The target, a RidA family protein from Actinomycetota: MTGPAGDPGEVPPPVLRHASGGPWEDRFGYSRVVRSGPLAVTAGCTAVVDGMLRHPGDAAGQARVAFRTALAALAAVGITAERVVGSRMYVVDPADAEAVGDVHAEVFGDVRPAATMVVVAALLDPGMRVEVELTAWA

The starting antibody Fv: VH: QVQLVQSGAEVKKPGSSVKVSCKASGGSFTKSAIHWVRQAPGQGLEWIGRIYPRTGKTNYNQKFKGRATITADKSTSTAYMELSSLRSEDTAVYYCARDDVLEVGTIDYWGQGTLVTVSS VL: QIQLTQSPSSLSASVGDRVTITCSASSSVNDIYWYQQKPGKAPKAWIYYTSNLESGVPSRFSGSGSGTDYTLTISSLQPEDFATYYCQQDNSYSSTFGGGTKVEIK

The site spanned a target loop (R54 to D58) and two helical stretches, one presenting basic R64 and R68, the other acidic D102, E106 and D110 alongside hydrophobic V107. Binder residues are marked VH or VL, and numbering is sequential along each chain. All structures and binding effects here were model predictions, so experiments might disagree.

## Candidate 1

VH R54I and VL D31Q replaced two charges. VH R54 had salt-bridged target D110 and hydrogen-bonded to the E106 and V107 backbone, while VL D31 had paired with target R54. This form was predicted to grip far less tightly than the starting baseline. No reliable pose emerged, possibly because both salt bridges were removed together.

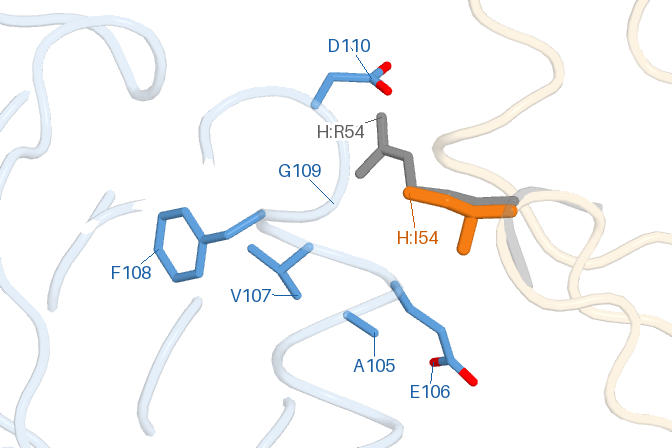
VH R54I overlaid on the baseline pose near target E106 and D110, with the old side chain gray, the new orange and target residues blue. Dashes in these pictures mark polar contacts in a single prediction; the text counts only contacts that most of the models share.

## Candidate 2

VL N30L and D31I replaced an asparagine that hydrogen-bonded to the target L53 backbone and touched P56, and the aspartate paired with target R54. With these changes, the modelled hold loosened sharply. The binder could not be placed confidently; hydrocarbon side chains probably could not replace those polar links.

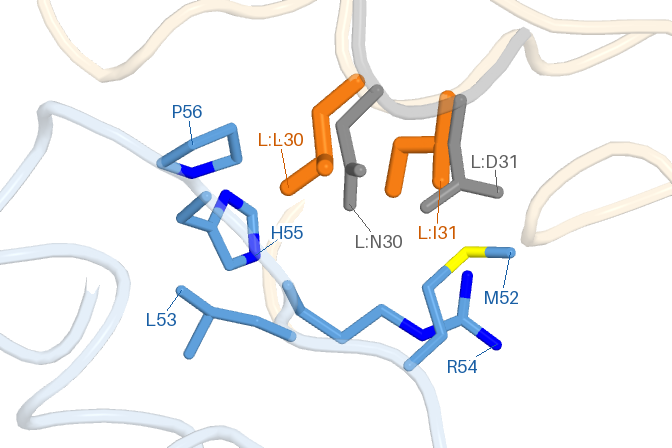
VL N30L and D31I overlaid on the baseline pose beside target M52 to P56.

## Candidate 3

VH V101I came with VL Y49E. The valine's backbone had hydrogen-bonded to target R64, and the tyrosine had only grazed target R54 and R68. The predicted binding call was a gain, and this became the baseline.

VH I101 kept the backbone bond and reached target E106 and V107, suggesting that its extra carbon filled spare room. VL E49 still made little contact, though its charge may have suited the nearby arginines. The VH L102 backbone gained a hydrogen bond to target R68, and VL N30 traded contact with target P56 for a bond to the H55 backbone. Either change could have driven the gain.

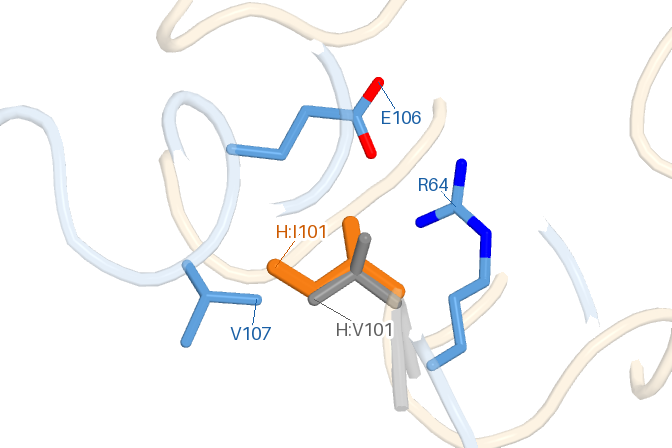
VH V101I with target R64, E106 and V107.

## Candidate 4

VH K57R altered a lysine paired with target D102, and VL S92D a serine hydrogen-bonded to target D58 and the G61 backbone. The prediction placed the pair far below the baseline. VH R57 now paired with target E106 but approached R64, while VL D92 lost the serine's bonds and sat against target A60, near D58. Like-charge repulsion plausibly hurt in both places.

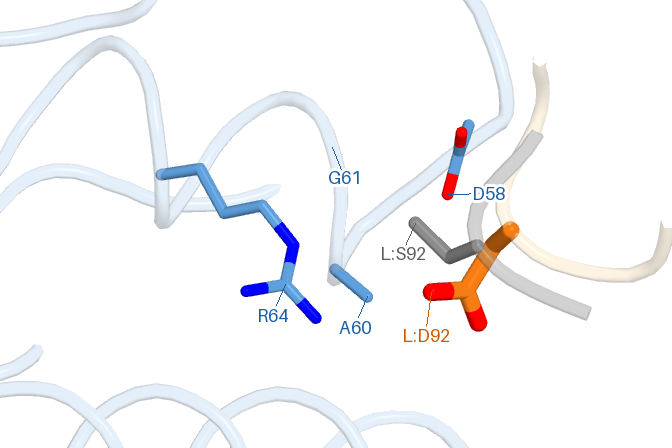
VL S92D with target D58, A60, G61 and R64.

## Candidate 5

VH I101Y enlarged a residue nestled against target E106 and V107, and VL N30R one bonded to the target H55 backbone. Carrying both, the modelled complex appeared far less stable than the baseline. Its geometry was uncertain, but tyrosine may have overfilled the isoleucine's space.

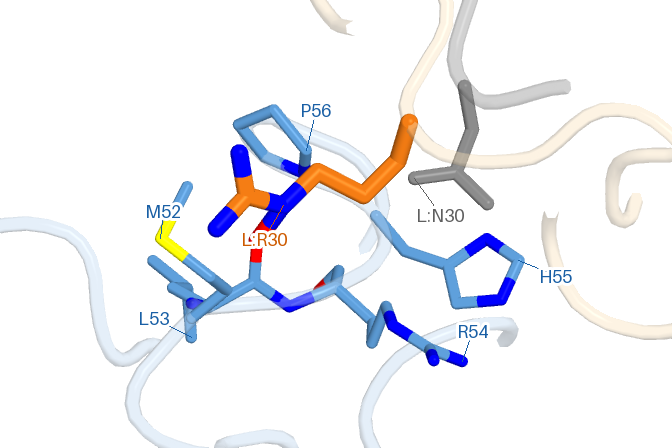
VL N30R beside target M52 to P56.

## Candidate 6

VH Y52Q accompanied VH R54K. The tyrosine had lain against target R64 and E106, hydrogen-bonding to the former; the arginine had engaged target D110 and the nearby backbone. This form was expected to grip far less tightly. No dependable pose resulted. Lysine preserved the charge, so losing the ring or arginine's particular hydrogen bonds seemed likelier explanations.

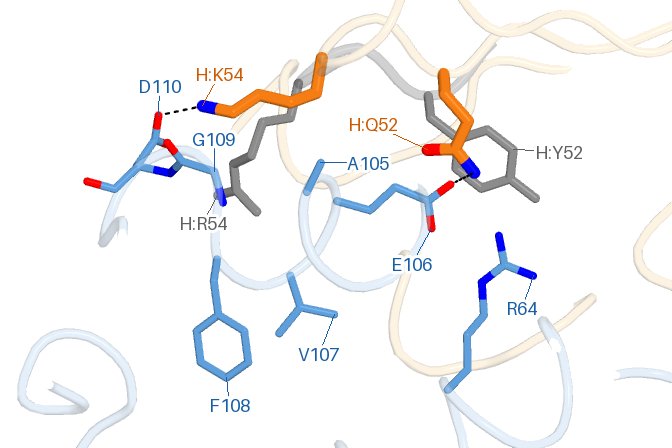
VH Y52Q and R54K with target R64 and A105 to D110.

## Candidate 7

VH R54Q replaced the arginine paired with target D110, and VH T106V a threonine without steady target contact. With both, the predicted hold tightened, making this the baseline.

VH Q54 still rested on target E106 and G109, without the salt bridge or backbone bonds. VH K31 now bonded to the target V107 backbone, perhaps compensating, while VH Y52 lost its hydrogen bond to target R64. VH V106 made no lasting contact, so any contribution was probably indirect. The arginine was dispensable here, but the contacts did not fully explain the gain.

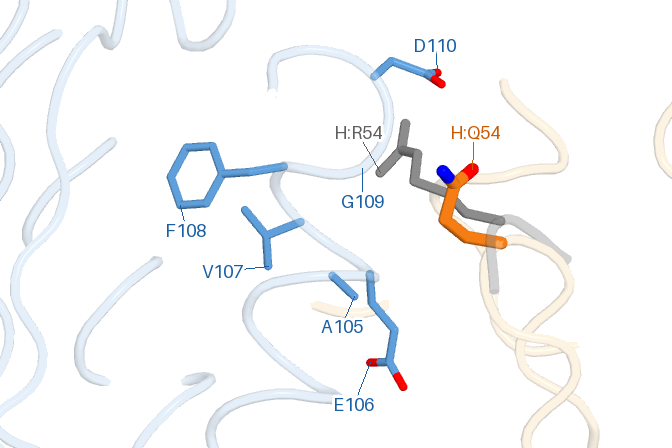
VH R54Q beside target A105 to D110.

## Candidate 8

VH T55Y and L102D replaced a threonine touching target A105 and E106 and a leucine lying along target R64 and R68. The computed binding call was a large loss. No convincing pose remained. Tyrosine may have crowded the helix, and aspartate, despite its complementary charge, lacked leucine's nonpolar surface for packing against arginine.

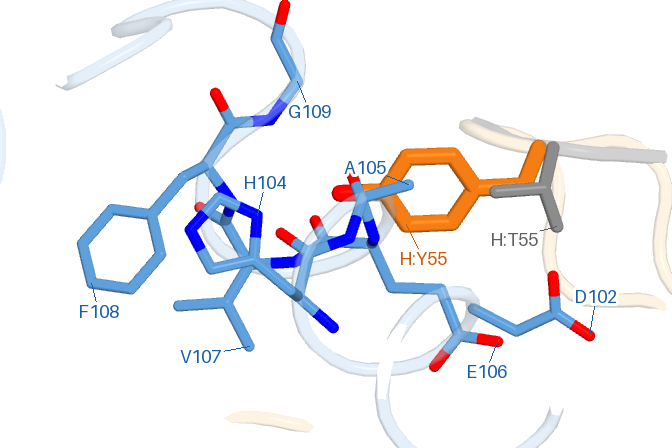
VH T55Y overlaid on the baseline pose near target D102, A105 and E106.

## Candidate 9

VH E103D shortened the acid paired with target R68, and VH D108N neutralized one with no steady target contact. The prediction put this candidate below the baseline. The salt bridge survived and VH Y52 regained its hydrogen bond to target R64, so the contacts left the loss unexplained.

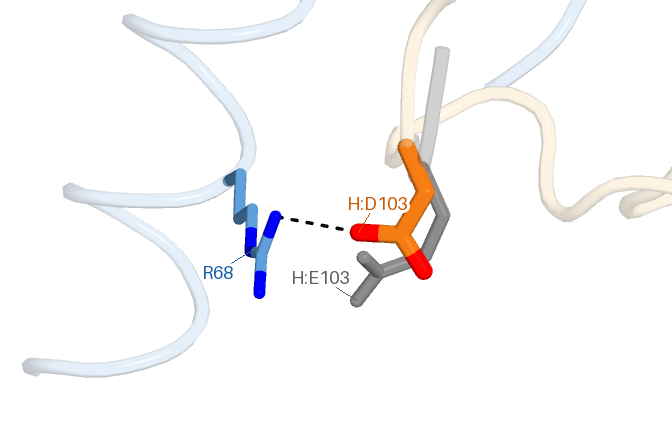
VH E103D with target R68.

## Candidate 10

VH Y52D replaced the ring against target R64 and E106, while VL D31E lengthened the acid paired with target R54. Carrying these, the predicted complex looked much less stable than the baseline. It had no trustworthy pose; aspartate may have both sacrificed packing and repelled target E106.

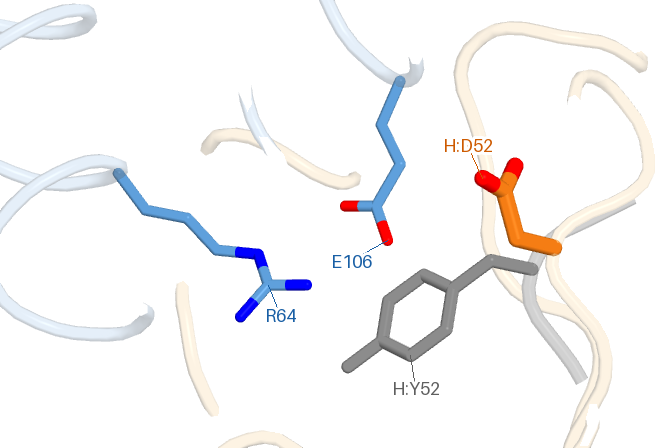
VH Y52D with target R64 and E106.

## Candidate 11

VH Y52N and VL N30Y exchanged the tyrosine on target R64 and E106 and the asparagine bonded to target H55. This form was predicted to grip far more weakly. Its placement was unresolved, perhaps because a useful ring was removed and another added where a compact polar group fitted.

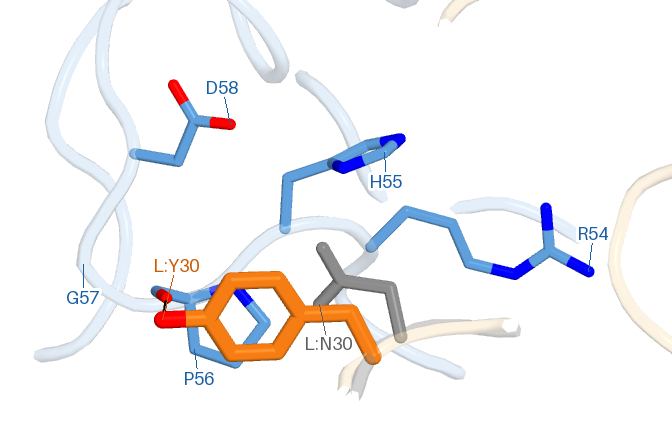
VL N30Y beside target R54 to D58.

## Candidate 12

VH Q54Y altered the glutamine on target E106 and G109, and VL N30R the asparagine at target H55. With these, the modelled hold loosened. VH Y54 added contact with target A105 and a bond to the G109 backbone, but VH T55 lost target A105, and VH K31 merely touched target V107. VL R30 gave up target H55 and approached target R54, so repulsion may have outweighed the added contacts.

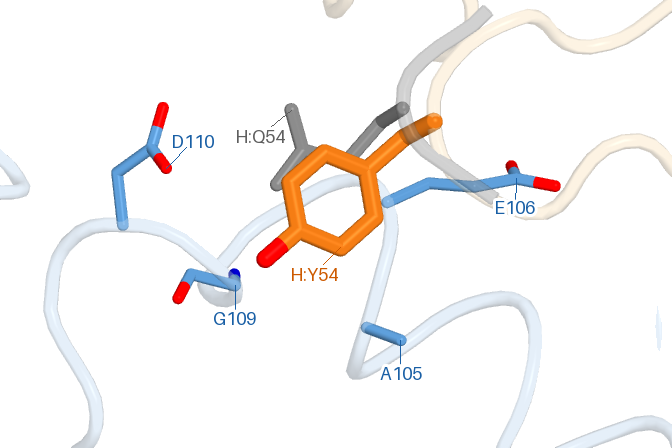
VH Q54Y with target A105, E106, G109 and D110.

## Candidate 13

VH I101N replaced the isoleucine against target E106 and V107, and VL S92R the serine bonded to target D58 and G61. The predicted call was a heavy loss, with no clear pose. Asparagine probably weakened nonpolar packing, and arginine may have been too long for the serine's niche.

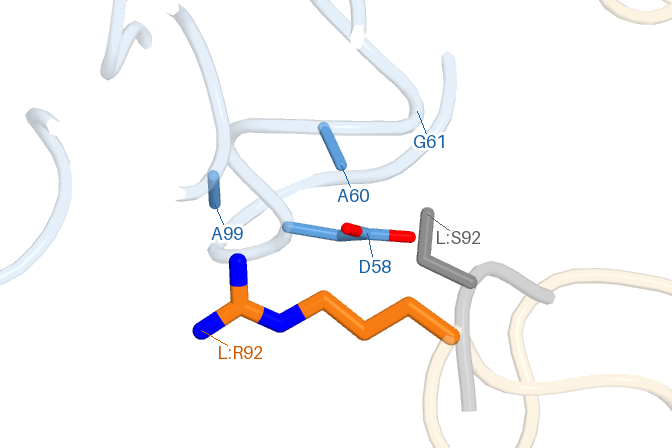
VL S92R with target D58, A60, G61 and A99.

## Candidate 14

VH Y52D returned alongside VL Y93N; only the VH tyrosine had steady contacts, with target R64 and E106. Modelling ranked the pair far below the baseline and settled on no pose. Losing the VH ring was the simpler explanation, although VL Y93 might have supported its own loop.

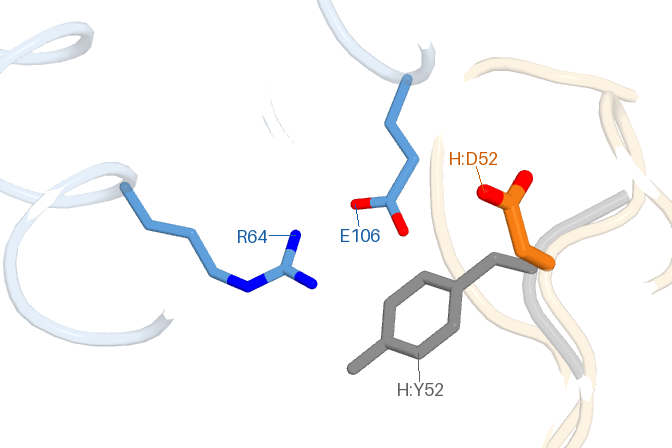
VH Y52D overlaid on the baseline pose near target R64 and E106.

## Candidate 15

VH Y52K and E103I replaced the ring on target R64 and E106 and the acid paired with target R68. Carrying both, the computed complex appeared far less stable than the baseline. No pose was credible. Lysine may have repelled target R64, and isoleucine could not form the salt bridge.

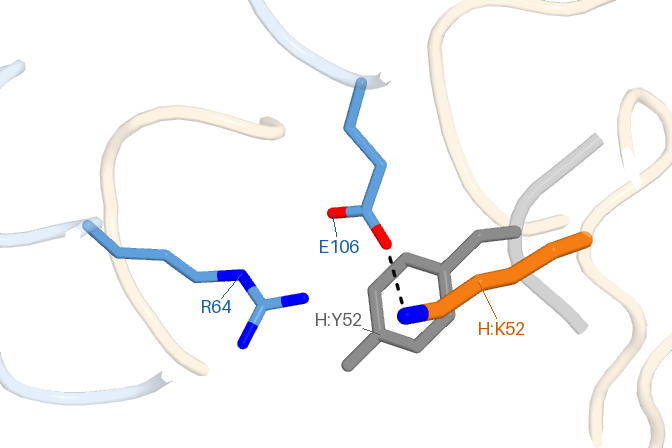
VH Y52K with target R64 and E106.

## What the predictions favored

The best design was candidate 7, carrying VH R54Q, V101I and T106V with VL Y49E: VH: QVQLVQSGAEVKKPGSSVKVSCKASGGSFTKSAIHWVRQAPGQGLEWIGRIYPQTGKTNYNQKFKGRATITADKSTSTAYMELSSLRSEDTAVYYCARDDILEVGVIDYWGQGTLVTVSS VL: QIQLTQSPSSLSASVGDRVTITCSASSSVNDIYWYQQKPGKAPKAWIYETSNLESGVPSRFSGSGSGTDYTLTISSLQPEDFATYYCQQDNSYSSTFGGGTKVEIK

It was predicted to bind far better than the start, with moderate confidence in its interface, where VL E49 now salt-bridged target R68.

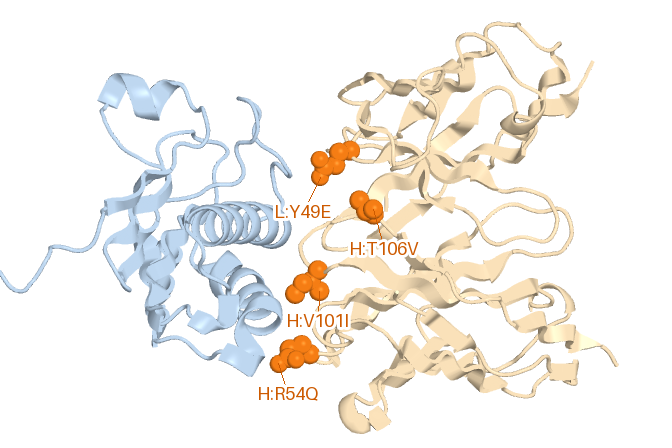
The final complex, with the target pale blue, the binder pale orange and side chains differing from the start as orange spheres.

The predictions favored a well-packed centre: aromatic VH Y52 against target R64 and E106, medium-sized hydrophobic VH I101 at target V107, and nonpolar VH L102 and V104 along target R64. Around it they favored complementary charges, with VH E103 and VL E49 at target R68, VL D31 at target R54, and VH K57 at target D102. Small polar VL N30 and S92 supplied hydrogen bonds around the target loop, while neutral glutamine sufficed at VH 54, with VH K31 bonding to the target backbone nearby.

They disfavored designs that removed the VH 52 ring, replaced VL D31, put tyrosine or asparagine at VH 101, enlarged VL 30 or 92, or brought like charges together. Because every candidate carried two changes, these preferences remained inferences, best supported where losses recurred, as at VH Y52.